Interviewer: What is the target, and where is the site?

Designer: It is a Tat pathway signal sequence domain protein from Fodinicurvata. The site combines a largely hydrophobic N-terminal helix with strands and loops rich in charged residues. Every structure and outcome here is computed rather than measured.

Interviewer: The target sequence is: MKRNKLLAMALSGLVTGGLAMSAAAQDDMEEAAPAEGVTLELNKLEQVDQTCRAYMLFKNDSGSDFDQFRLDLVLFDAEGVISRRIAIEAAPLETGRSTVKFFDFSEQQCADIDRMLVNGVSPCADASGEREDCADILELANRTEVEFYQ

The starting design, a 91-residue minibinder with three helices, is: SNAFRRDMVRRAALMISIAAQIVALAEKKDEGKASKEEEERLKRLIEKLERIHRHYVEAIEERRESIPPRLLRKMIHFAKLVKTFLKIANA

Each set of mutations goes into the best binder so far, the current lead. Would V9->G + H55->R loosen its grip?

Designer: Yes, the predicted grip loosens. Binder V9, in helix 1, rests against target M21 and S22, while binder H55, in helix 2, hydrogen-bonds to target R115 and E147. The mutant cannot be placed reliably. Glycine may cost both packing and helix stability.

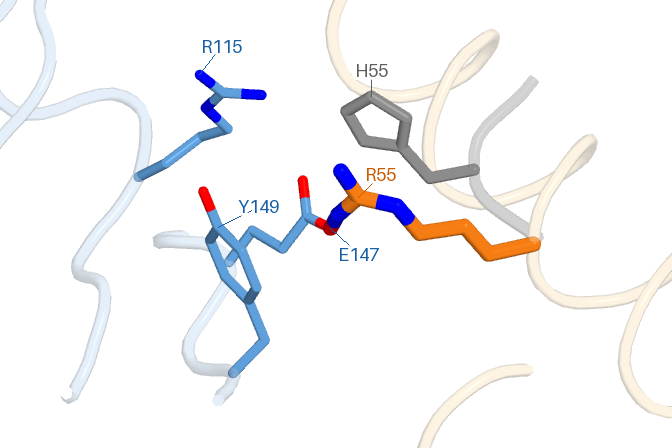
H55->R with target R115, E147 and Y149, showing the old side chain in gray, the new in orange and target residues in blue. In every panel, a dashed line is a polar contact in that particular model; some don't hold up in repeat predictions, and the text doesn't count them.

Interviewer: What is your verdict on A20->M + F78->K?

Designer: Very unfavourable; predicted binding falls sharply, with no dependable pose. Binder A20 meets target L11, and binder F78, in helix 3, covers target L14, G17 and G18. Methionine may crowd the first spot, while lysine brings charge to a flat glycine surface that suits a ring.

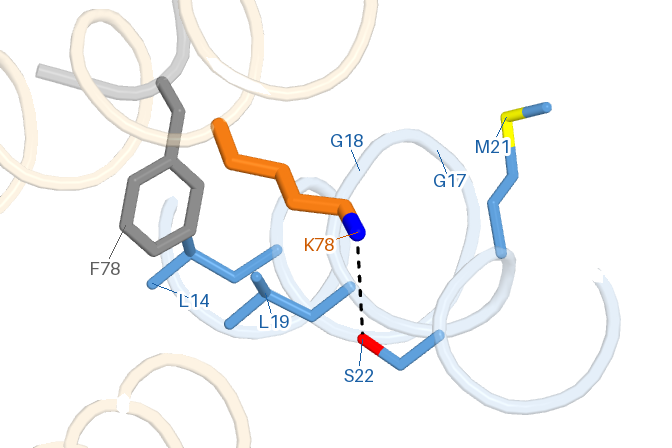
F78->K with target L14, G17 and G18.

Interviewer: Good or bad for binding: Q21->H + P68->K?

Designer: Neither, as predicted. Binder Q21 grazes target E145, and histidine adds a hydrogen bond there. The loop lysine contacts target D28, as proline does. Contacts lost with target A78 and R115 may offset the gain.

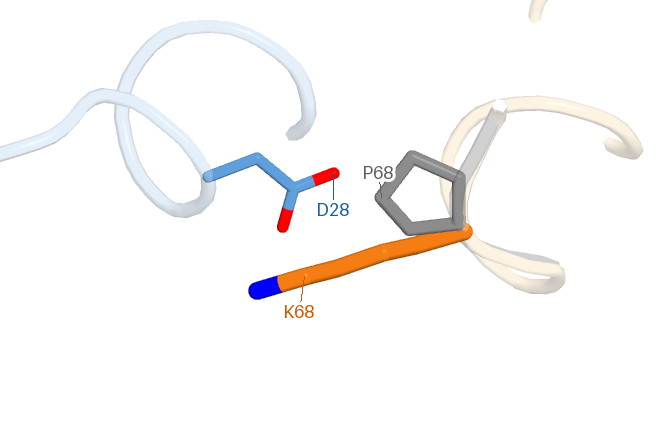
P68->K beside target D28, with the old binder overlaid on the new pose.

Interviewer: Should I expect R51->I + L71->A to leave binding intact?

Designer: Expect a change for the worse. Binder R51 forms a salt bridge with target D114, and binder L71 nestles among target M21, A24 and A25. The new arrangement is uncertain, but isoleucine cannot pair charges and alanine fills less space.

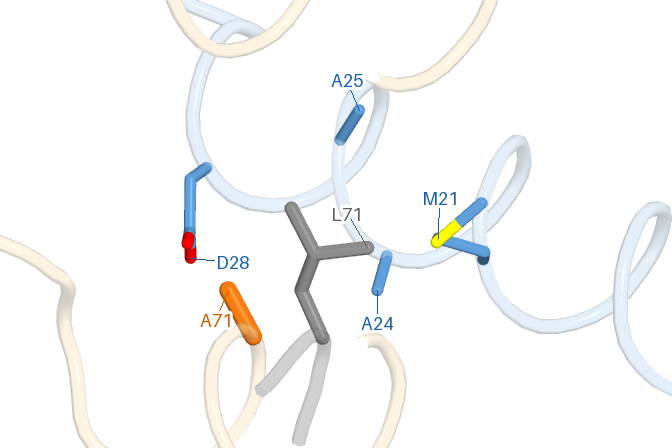
L71->A with target M21, A24 and A25.

Interviewer: Would R10->Y + V82->F lose grip?

Designer: Yes, the modelled grip weakens. Binder R10 skims the target strand around L140, and binder V82 touches target L14. Either new ring might be too bulky, though no trustworthy pose shows it.

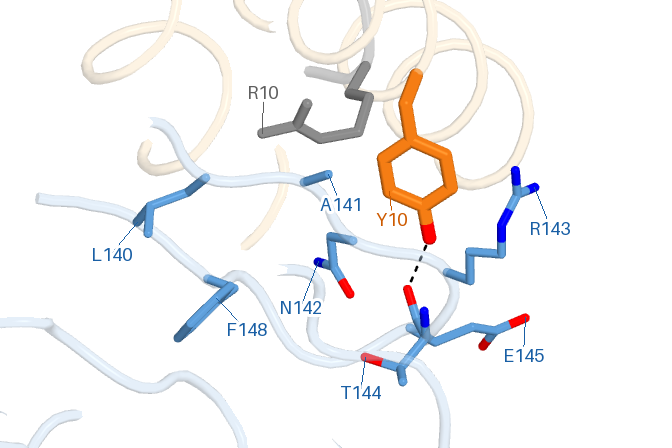
R10->Y with target L140, N142 and F148.

Interviewer: How would you judge Q21->Y + L81->V?

Designer: Neutral; predicted binding is flat. Tyrosine only brushes target E145, like glutamine. Valine keeps leucine's contact with target L14 and adds target G13, suggesting that binder position 81 does not need leucine's length.

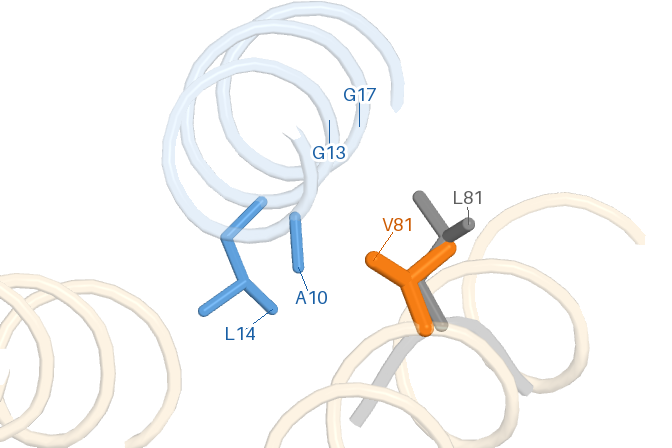
L81->V with target G13 and L14.

Interviewer: Is E27->A + H55->R good or bad?

Designer: Neither, by prediction. Binder position 27 hardly reaches target N4 either way. Arginine trades histidine's hydrogen bonds for salt bridges to target D114 and E147, but sits near the target's positive R115, so attraction and repulsion may cancel.

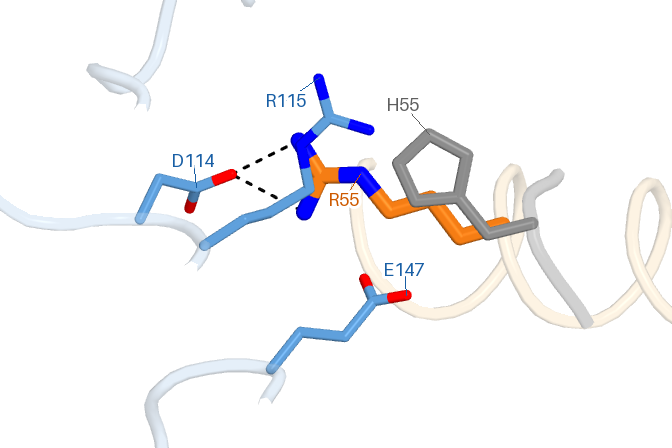
H55->R with target D114, R115 and E147.

Interviewer: Does V9->A + L14->I preserve binding or change it?

Designer: It changes predicted binding for the worse, leaving the pose unresolved. Alanine may lose valine's packing against target M21 and S22. Binder L14 lies against target E145, where beta-branched isoleucine may fit less well. The starting design remains the current lead.

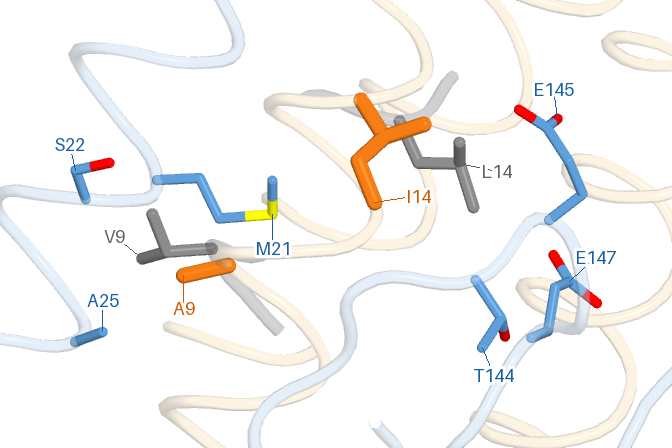
V9->A + L14->I with target M21, S22 and E145.

Interviewer: Would K74->A + L81->G loosen the grip?

Designer: No, the predicted grip tightens, and this becomes the current lead. Lysine spans target A20, M21 and A24, whereas alanine keeps only M21, and glycine nearly lets go of target L14. Elsewhere, binder R10, L14 and Q21 gain contacts with target L140, E147 and E145, respectively. Trimming helix 3 may let helix 1 settle better, though neither mutation can be credited alone.

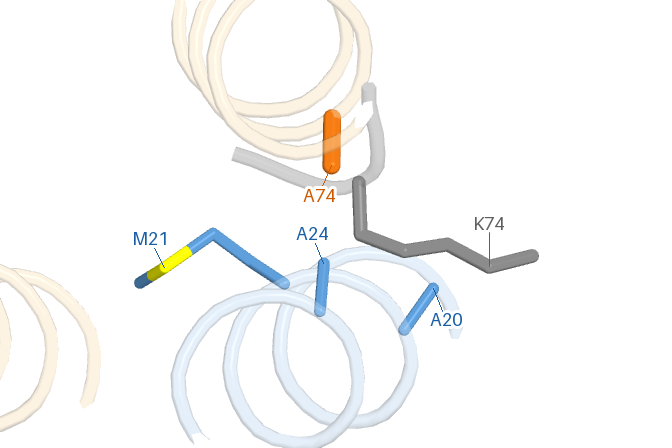
K74->A with target A20, M21 and A24.

Interviewer: What verdict does V9->L + H55->R get?

Designer: Unfavourable; computed binding goes down. Leucine keeps valine's contacts and adds target A25, while arginine again bridges target D114 and E147 beside R115. Those contacts do not readily explain the decline.

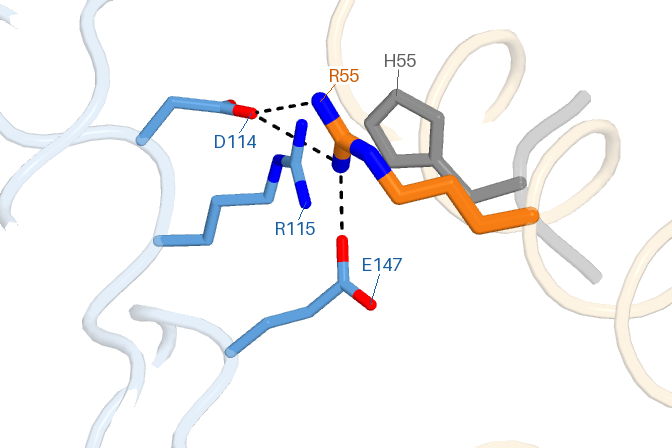
H55->R among target D114, R115 and E147.

Interviewer: Good or bad: K29->R + H55->R?

Designer: Bad, in the prediction. Binder K29 has no steady partner, but its replacement approaches target R3, and binder A89 loses its backbone hydrogen bond to that residue. With binder R55 near target R115, both arginines face like charges, which may contribute.

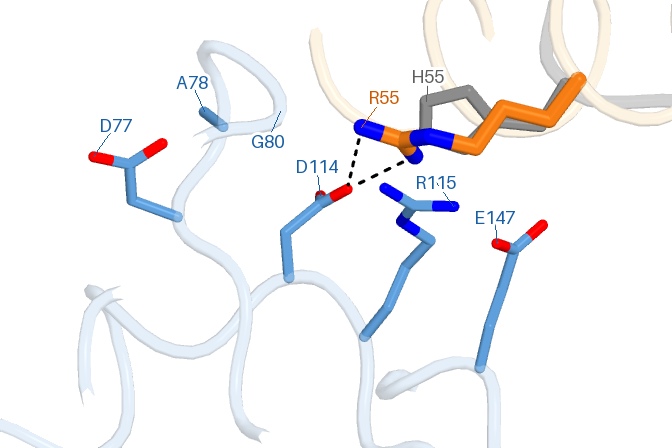
H55->R with target A78, D114, R115 and E147.

Interviewer: Should binding stay intact with A19->N + E27->D?

Designer: It is predicted to get far worse, with no reliable placement. Binder A19 lightly touches target L11 and L14, so asparagine may bring an unsatisfied polar group to a greasy surface. Binder E27 only grazes target N4. Both replacements also tend to weaken helices.

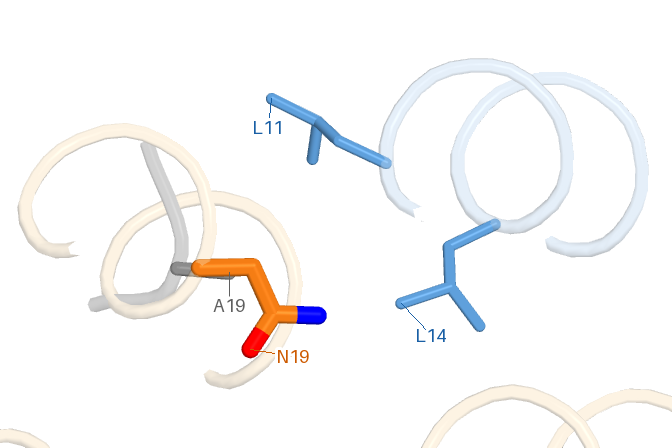
A19->N with target L11 and L14.

Interviewer: Would a D7->E + R41->W variant lose grip?

Designer: Yes, its predicted grip loosens. Glutamate, like aspartate, makes only glancing contact around target Y149. Tryptophan gives up binder R41's salt bridge to target E145 and finds no steady partner. Binder Q21 also loses its hydrogen bond there, and a new bridge from binder K48 apparently cannot compensate.

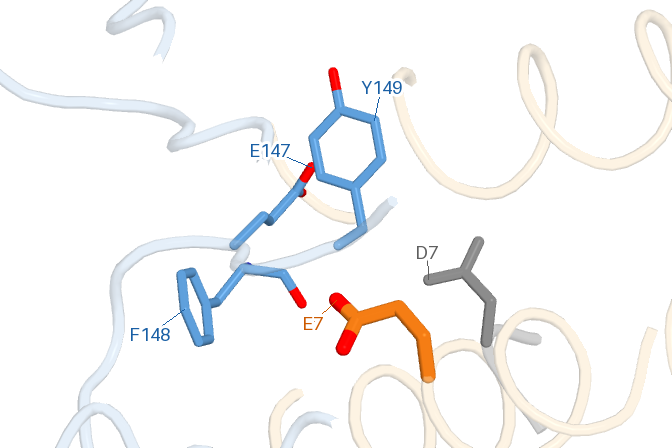
D7->E with target E147, F148 and Y149.

Interviewer: Your verdict on R10->N + K29->R?

Designer: Very favourable; predicted binding rises greatly, making this the current lead. Where binder R10 leans on target L140, asparagine hydrogen-bonds to its backbone, as suits a short amide beside a strand. Binder D7 also gains contacts with target Y149 and Q150. Binder R29 again faces target R3, so asparagine seems the likelier cause, though no design isolates it.

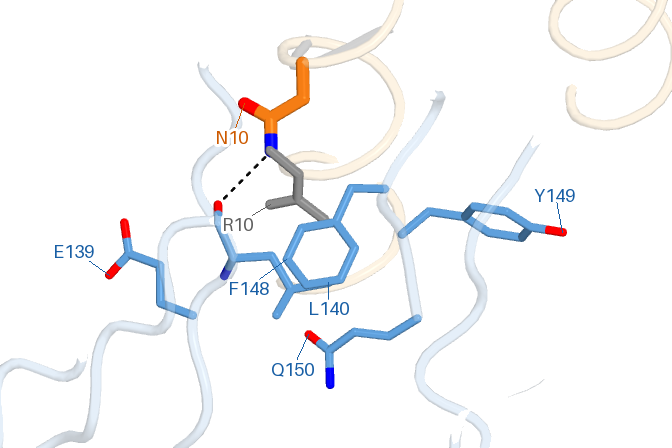
R10->N with target L140, Y149 and Q150.

Interviewer: Is R29->W + A74->M good or bad?

Designer: Neither; predicted binding is similar, so the current lead stays. Tryptophan replaces a like-charge encounter with packing against target R3, and methionine reaches target A24 as well as M21. Binder F78 loses contact with target G17, perhaps offsetting those gains.

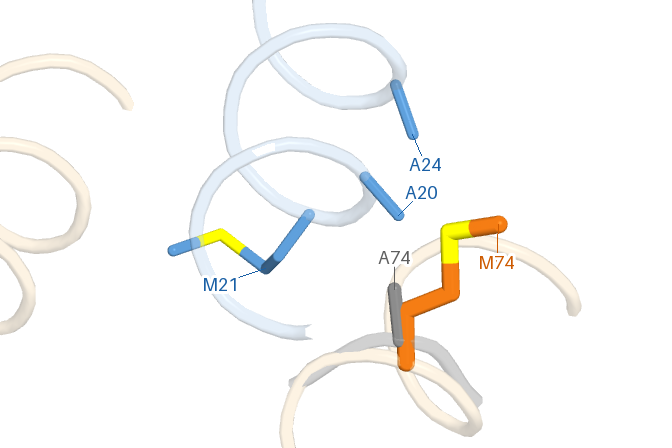
A74->M with target A20, M21 and A24.

Interviewer: Would R70->H + I88->A leave binding intact?

Designer: Expect a large change for the worse. Histidine stays against target A24 but lacks arginine's salt bridge to target D27. Alanine retains target L6 and L7 but loses isoleucine's reach to target R3. Binder D7 and N10 also lose their hydrogen bonds, suggesting that the ends of helix 3 help position the whole binder.

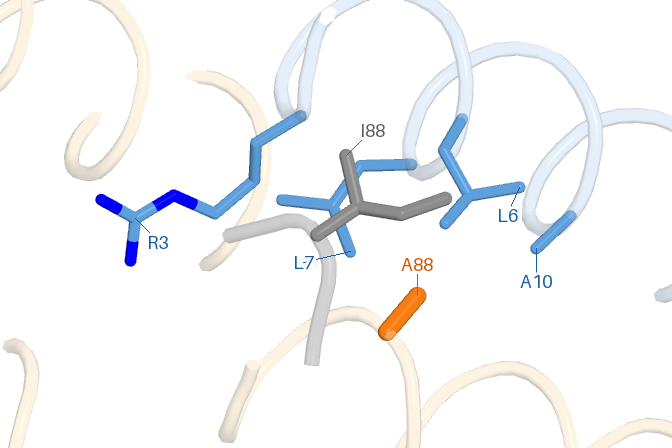
I88->A with target R3, L6 and L7.

Interviewer: Would L14->K + R29->W lose grip?

Designer: Yes, the predicted grip loosens greatly. Binder L14 lies across target E145 and E147, yet lysine pairs with neither acid and merely brushes target T144. Tryptophan scarcely meets target R3, and binder D7 and R41 lose contacts. Since R29->W also appears in a neutral design, lysine is the stronger suspect.

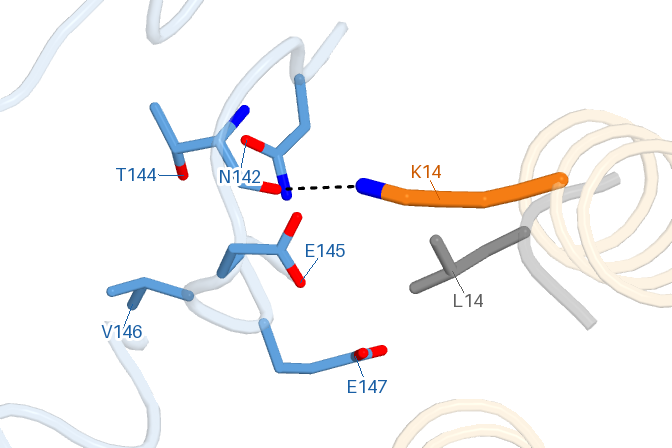
L14->K with target T144, E145 and E147.

Interviewer: Which design is best overall?

Designer: The one carrying R10->N + K29->R + K74->A + L81->G, predicted to bind far better than the start. Its sequence is: SNAFRRDMVNRAALMISIAAQIVALAEKRDEGKASKEEEERLKRLIEKLERIHRHYVEAIEERRESIPPRLLRAMIHFAKGVKTFLKIANA

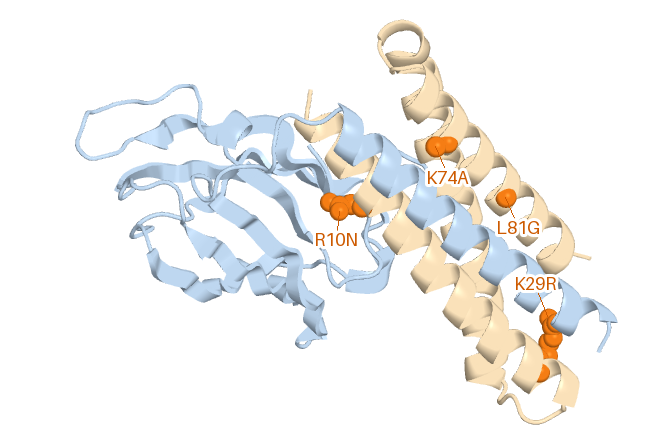
The final complex, with the target pale blue, the binder pale orange and side chains that differ from the start as orange spheres.

Interviewer: What does this target want from a binder?

Designer: The predictions favour a nonpolar face along the target helix, formed by binder V9, I16, A20, V23, L71, F78, V82, F85 and I88, with room for small residues at 74 and 81. Against the target's strands and loops, they favour a short hydrogen-bonding residue at binder position 10 and leucine at 14. The best design also pairs binder R6, R41, R51 and R70 with target E139, E145, D114 and D27, respectively.

Because the mutations come in pairs, individual preferences are inferences. Still, the predictions argue against polar residues at binder positions 19 and 78, lysine at 14, resizing V9, and removing the salt-bridging arginines. Extra contacts alone are a poor guide: arginine at binder position 55 can add salt bridges, yet no design containing it improves predicted binding.